Mutational analysis of a nanobody designed against an Enterococcus phosphotransferase IIB protein

Target sequence: MATTSMNNPQKHAEQKMKTIVIFDLSFNFISTNGSLQTQFLEMKLAKFLREKNQSWALKIYEASQIDEHASEADIILLTPTFAYAKEEIEKKFPQIPVIAISKAEYGTMDLDHLWEKIKTVL

Starting nanobody sequence: QLQLVESGGGLVQAGGSMRLSCAASGSITNNVDGWHRQAPGKQRELVAAIKGDSTTYDDSVKGRFTISRDNTKNTVYLQMNSLKVEDTAVYYCARIDFGPPFSVYWGQGTQVTVSS

Here is the predicted structure of the unmutated complex.
């Protein structure tokens, strides 16, 4: 009875999943469209990365939560309304690359251009 | 708790000028201040930001709007010149305090209406 051959689950566990965290500067009652557009961006980016054989976890938080959640990120993305804080966020979290999503990338969902920017910090 | 109070909004004819003020109730030494705006049916957009002597402007307002700060009054200004109908929006003052803790503060907004 030789059914004790181990499946190698460690191959799956050894592949560390990197995390992209998106911080969005929004109001709950005024910025609903921004929050929805950021959710849509996350969904499209996840699909785009999967098609590129990239295994990433994606998360969205409000800008005010950055102290609590920045440490989850291998890369931080900032939505356009928050992009002006990029330099100060880099100073605060110097071990984490920070990429500002441009208005053009965000408005047109230009994931190819955004991915080129992400690749520069990998 | 920090409070931001906007003033200076109202009705103005196209080509006119208006100055918005944002008075902060508390002292903060490590912050970026900004003006945002939201027109009906549009996303909120950054208009201008200031940290120390460094300023940033949206392309649609460059050359027409000037952000400035008076540290003795703890007040941020947005001077708006050559106003256009498309500048009509609710304008919001924002302060990002990089902390610790990281904090975001918003004013309640002031309406700017530019008539043709």
């Amino acid at each position: 009875m030789a059914t004790t051959s181990m499946n190698n689950p460690q191959k799956h566990a050894e592949q560390k999943m990197k995390t992209i965290v998106i911080f969005d500067l929004s109001f709950n009652f005024i910025s609903t469209n921004g929050s929805l557009q950021t959710q849509f961006l996350e969904m499209k980016l996840a699909k785009f990365l999967r098609e590129k054989n990239q295994s990433w976890a994606l998360k969205i938080y409000e800008a005010s939560q950055i102290d609590e959640h920045a440490s989850e990120a291998d890369i931080i993305l900032l939505t356009p309304t928050f992009a002006y804080a990029k330099e100060e966020i880099e100073k605060k979290f110097p071990q984490i690359p920070v990429i500002a999503i441009s208005k053009a990338e965000y408005g047109t969902m230009d994931l190819d251009h955004l991915w080129e920017k992400i690749k520069t910090v990998l | 708790q920090l409070q931001l109070v906007e003033s200076g909004g109202g009705l103005v004819q196209a080509g006119g000028s208006m100055r918005l003020s944002c008075a902060a109730s508390g002292s903060i030494t490590n912050n970026v201040d900004g003006w945002h705006r939201q027109a009906p049916g549009k996303q909120r957009e950054l208009v201008a930001a200031i940290k120390g002597d460094s300023t940033t402007y949206d392309d649609s307002v460059k050359g027409r709007f000037t952000i400035s700060r008076d540290n003795t009054k703890n007040t941020v200004y947005l001077q708006m010149n050559s106003l256009k109908v498309e500048d009509t929006a609710v304008y919001y003052c924002a302060r990002i305090d990089f902390g610790p803790p990281f904090s975001v503060y918003w004013g309640q907004g002031t309406q700017v209406t530019v008539s043709s």

The target was an Enterococcus protein of the phosphotransferase system lactose/cellobiose-specific IIB subunit family. The site was largely helical. Target Tyr84 lay among binder Val32, His36, Leu46, Ala49 and Ile96, while target loop residues Leu25 and Phe27 met binder Trp106. Salt bridges joined binder Lys51 to target Glu88, and binder Glu45 and Asp58 to target Lys103.

All structures and outcomes came from computational prediction, and none was measured. Each mutant was made from and compared with the parent sequence, the best design at that point. Mutated positions always belong to the binder.

(1) V104Y replaced a CDR3 valine that rested against target Leu25. The modelled interface deteriorated. Tyr104 kept that contact, reached target Ser26, Ala63 and Ser64, and hydrogen-bonded to the Ser26 backbone. These additions did not explain the decline, although the ring may have been costly to accommodate.

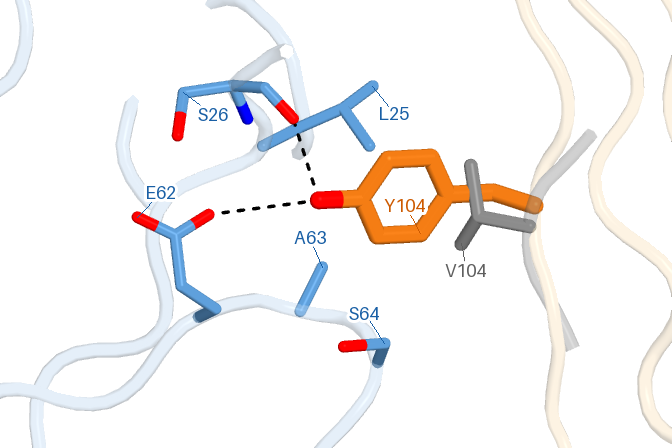
V104Y near target Leu25, Ser26, Ala63 and Ser64, with the old side chain gray, the new one orange and target residues blue. Each close-up shows one of several predicted models, with close polar atoms joined by dashes; the description keeps to bonds found in a majority of the models.

(2) N31I changed a CDR1 asparagine that had no stable contact with the target. The mutant was predicted to bind better and became the parent sequence. Ile31 made no stable contact either, so the benefit may have been indirect, perhaps through loop shape.

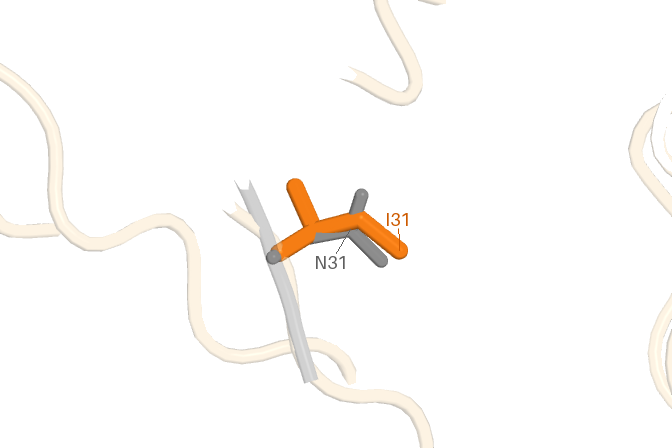
N31I, with no target residue near enough to draw.

(3) K51F put an aromatic ring in place of the CDR2 lysine that paired with target Glu88. The change was computed to be strongly unfavorable. Phe51 only grazed target Tyr84, apparently a poor exchange for a salt bridge.

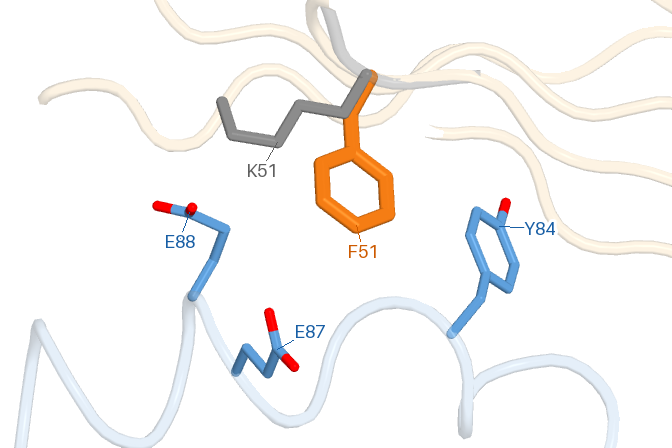
K51F with target Tyr84, Glu87 and Glu88.

(4) F102P altered a CDR3 phenylalanine that touched target Ala63, Ser64, Ile66 and Phe82 and hydrogen-bonded through its backbone to target Asp67. By the model, the mutant was far less likely to bind. No reliable pose emerged. Proline restricts the backbone and lacks an amide hydrogen, which may have disrupted the bond to Asp67.

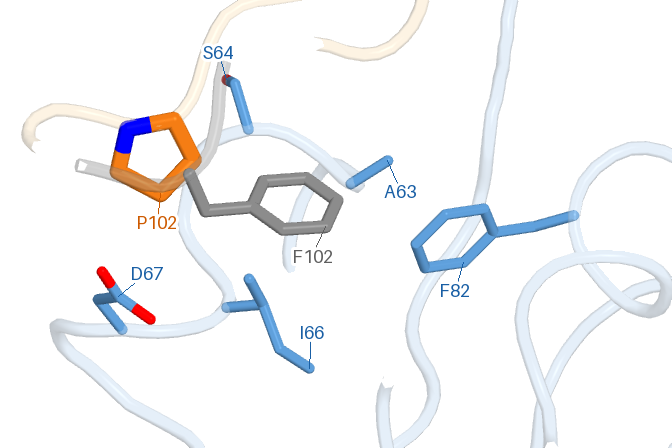
F102P with target Ala63, Ser64, Ile66, Asp67 and Phe82.

(5) F102Y added a hydroxyl to the same ring, beside target Ile66 and Phe82. Predicted binding was much worse. The mutant could not be placed with confidence, leaving its contacts unknown. Possibly the hydroxyl was poorly tolerated among nonpolar neighbors.

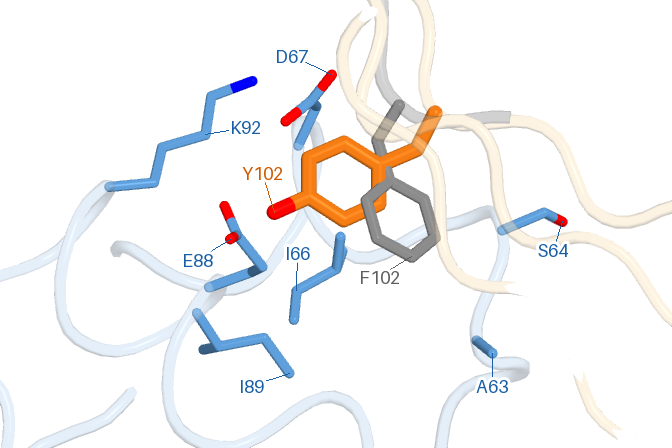
F102Y with target Ala63, Ser64, Ile66, Asp67 and Lys92.

(6) K51A cut the lysine facing target Glu88 back to a methyl group. This was computed to be unfavorable. Ala51 had no lasting contact with the target. Since a small residue and a bulky one both fell short here, the lost salt bridge was the likely common cause.

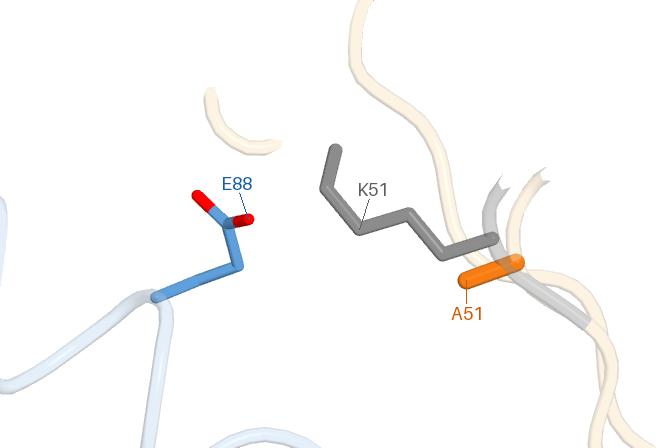
K51A with target Glu88.

(7) F102W enlarged the ring that lay against target Ala63, Ser64, Ile66 and Phe82. The modelled interface deteriorated. Trp102 kept the backbone bond but left target Ala63 and Ser64 and reached Ala85, Glu88 and Ile89. Binder Val104 gained target Ala63, while binder Phe98 lost Ala85, suggesting that the indole intruded on Phe98.

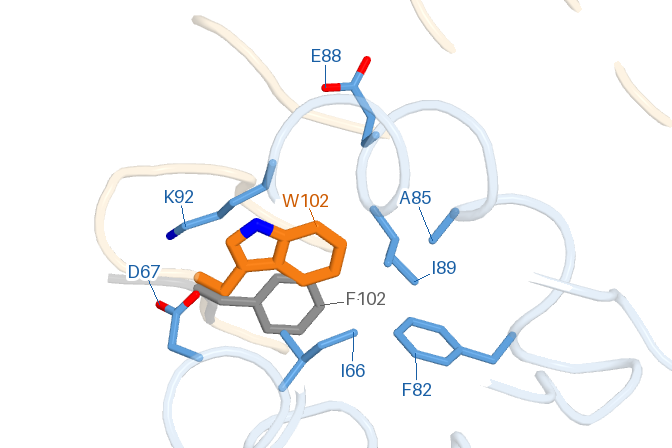
F102W with target Ile66, Phe82, Ala85, Glu88 and Ile89.

(8) F98Q substituted a polar amide for the CDR3 phenylalanine that lay on target Ala85 and Glu88 and made a backbone hydrogen bond to target Lys92. The mutant was predicted to bind far worse. Gln98 retained that bond and added one to the Glu88 backbone, and binder Val104 reached target Ala63. Position 98 no longer touched Ala85, however, and hydrogen bonding probably could not replace the ring's packing.

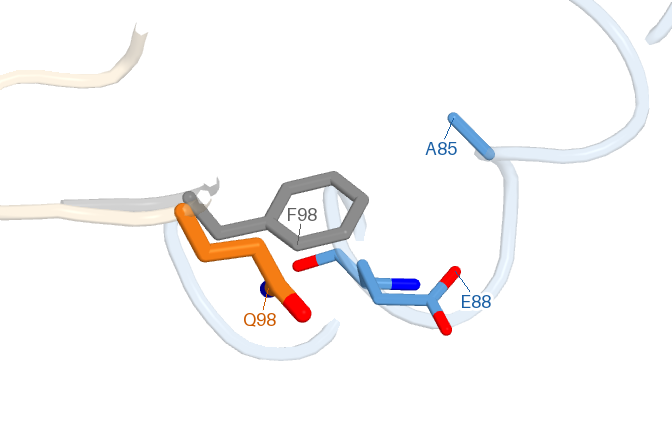
F98Q with target Ala85 and Glu88.

(9) D53G removed the side chain of a CDR2 aspartate that lacked persistent target contacts. Predicted binding was essentially unchanged, and the mutation was not kept. Gly53 also stayed clear of the target, consistent with a position contributing little to the interface.

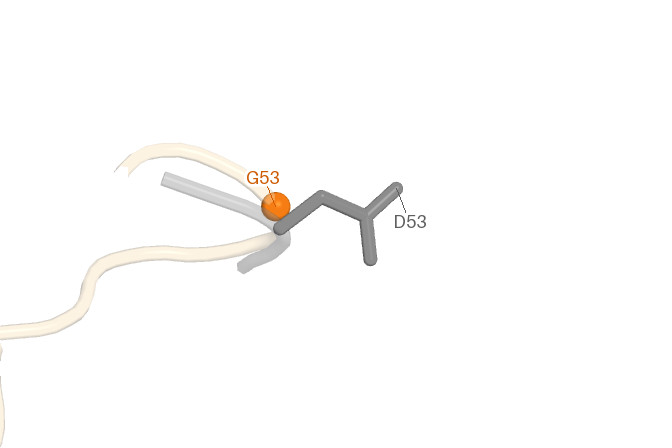
D53G, with no target residue near enough to draw.

(10) N30R introduced a positive charge at a CDR1 position that only brushed target Glu88. The change was computed to be about neutral, and the parent sequence stood. Arg30 lay near target Lys92, and binder Lys51 was now near target Lys91. These like charges may have offset any attraction to Glu88.

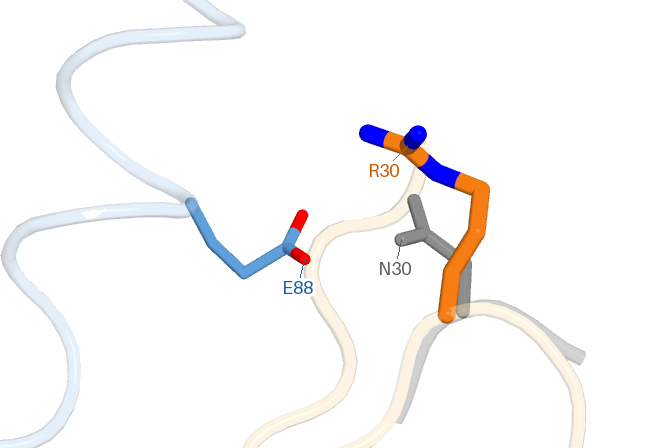
N30R with target Glu88.

(11) F98E exchanged the ring covering target Ala85 and Glu88 for a carboxylate. Binding became far less likely, by the model. There was no dependable pose to inspect, but lost nonpolar packing and repulsion from Glu88 were plausible causes.

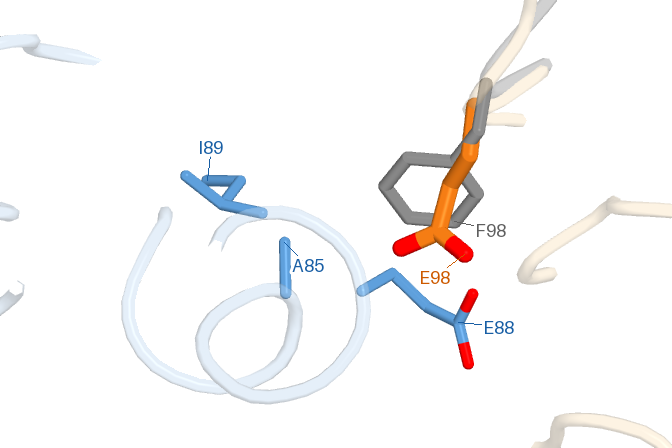
F98E laid onto the parent pose, with target Ala85, Glu88 and Ile89.

(12) V32I lengthened the CDR1 valine that touched target Tyr84. The modelled interface improved, and the mutation joined N31I in the parent sequence. Ile32 had the same partner, so its extra carbon presumably filled the space beside the tyrosine more completely.

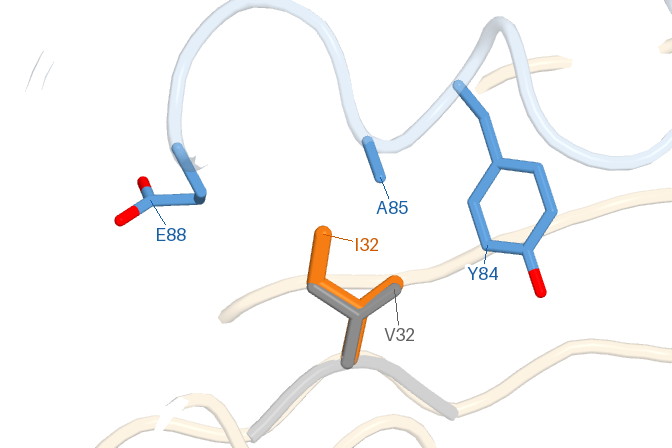
V32I with target Tyr84, Ala85 and Glu88.

(13) F102L placed a smaller, aliphatic side chain where the ring had met target Ala63, Ser64, Ile66 and Phe82. This mutant was predicted to bind better and was carried forward. Leu102 packed only against Ile66 and kept the backbone bond to target Asp67, while binder Phe98 gained target Ile89. Leucine may have left Phe98 room to settle against the helix.

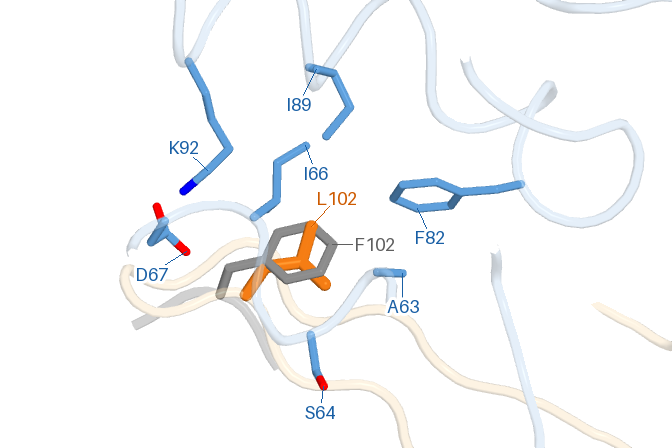
F102L with target Ile66, Asp67, Phe82 and Ile89.

(14) L102W replaced that leucine, which rested on target Ile66, with an indole. The computed effect was unfavorable. Trp102 spread across target Ile66, Asp67, Phe82, Ala85, Glu88, Ile89 and Lys92, and binder Val104 gained target Ala63 and Ser64. Binder Phe98, however, lost Ala85, Ile89 and its bond to Lys92, again suggesting competition for one surface.

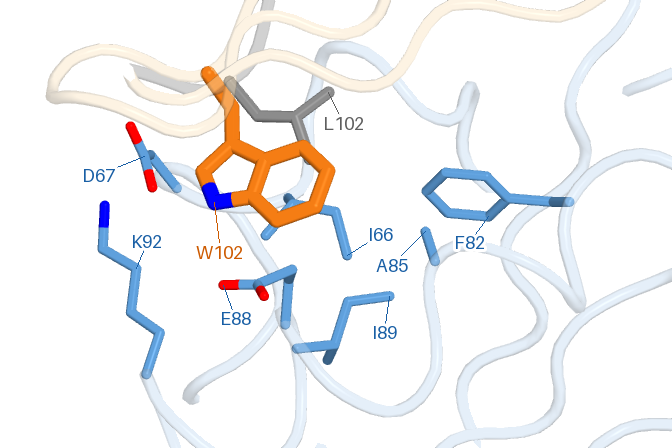
L102W with target Ile66, Phe82, Ala85, Ile89 and Lys92.

(15) F98Y added a hydroxyl to the ring that now contacted target Ala85, Glu88, Ile89 and Lys92. The modelled interface deteriorated sharply. Tyr98 kept the backbone bond to Lys92 but packed against Glu88 alone. The nonpolar patch at Ala85 and Ile89 seemed to disfavor a polar tip, even on an aromatic ring.

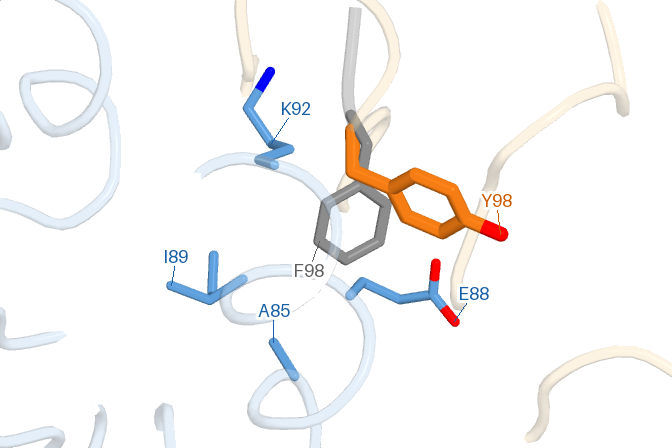
F98Y with target Ala85, Glu88, Ile89 and Lys92.

(16) L102N swapped the leucine on target Ile66 for a polar residue of similar size. The mutant was predicted to bind much worse. Asn102 kept the bond to target Asp67 and added one to the backbone of target Ala63, but lost Ile66. Binder Val104 gained target Ala63 and Ser64, while binder Phe98 lost target Ile89. The position therefore appeared to need hydrophobicity as well as modest size.

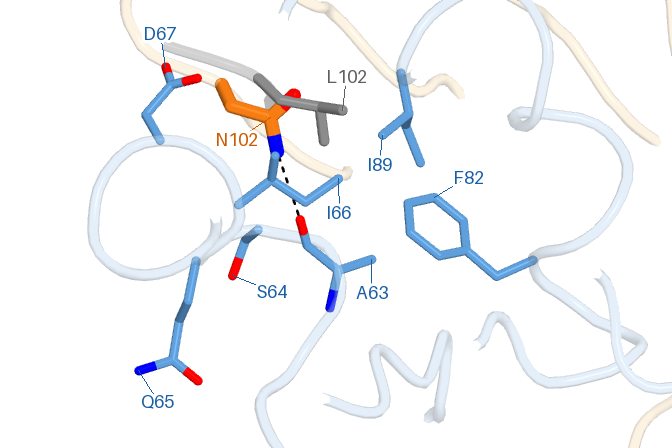
L102N with target Ala63, Ser64, Ile66 and Asp67.

(17) L102Y introduced a phenol where leucine touched target Ile66 and bonded through its backbone to target Asp67. By the model, binding was less likely. Tyr102 contacted target Ala63, Ser64, Ile66, Asp67 and Lys92 and hydrogen-bonded to the Ala63 backbone, but the Asp67 bond disappeared. Binder Phe98 lost target Ala85 and its bond to Lys92, and binder Val104 traded target Leu25 for Ser64. These losses probably outweighed the gains, which included binder Ile32 reaching Ala85.

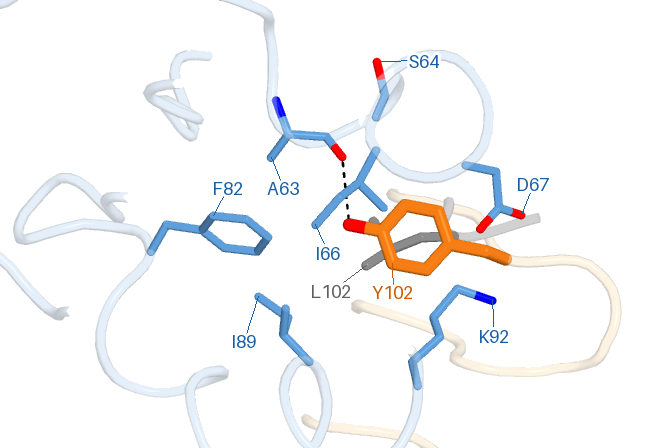
L102Y with target Ala63, Ser64, Ile66, Asp67 and Lys92.

The best design was N31I/V32I/F102L. It was predicted to bind far better than the starting nanobody, and its interface was modelled with confidence.

Final sequence: QLQLVESGGGLVQAGGSMRLSCAASGSITNIIDGWHRQAPGKQRELVAAIKGDSTTYDDSVKGRFTISRDNTKNTVYLQMNSLKVEDTAVYYCARIDFGPPLSVYWGQGTQVTVSS

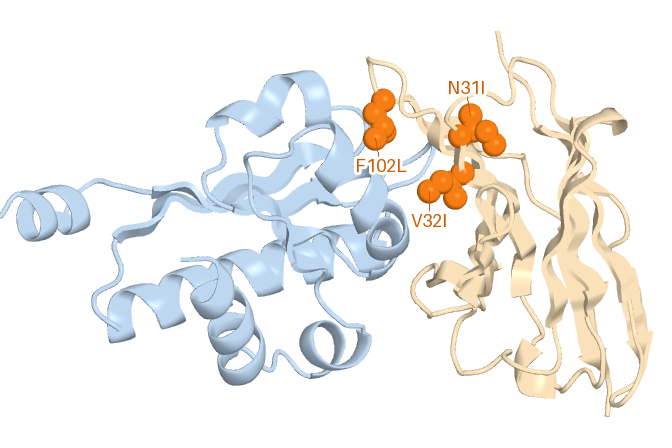
The final complex, with the target pale blue, the binder pale orange and the N31I/V32I/F102L side chains as orange spheres.

Overall, the predictions favored a binder that enclosed target Tyr84, with isoleucine at position 32 alongside His36, Leu46, Ala49 and Ile96. In CDR3 they favored phenylalanine at 98 over target Ala85 and Ile89, a compact hydrophobic leucine at 102 on target Ile66 with its backbone bonded to Asp67, and valine rather than tyrosine at 104 beside target Leu25. Binder Lys51 was preferred opposite target Glu88, and binder Ile31 helped without a stable contact. The binder's salt bridges to target Lys103 and the packing of its Arg44 and Trp106 on target Phe27 persisted but were not varied.

The predictions disfavored removing the charge at binder position 51, placing polar groups at 98 or 102, and using proline or tryptophan at 102. Side chains that preserved their neighbors' packing tended to fare better than those that merely touched more of the target.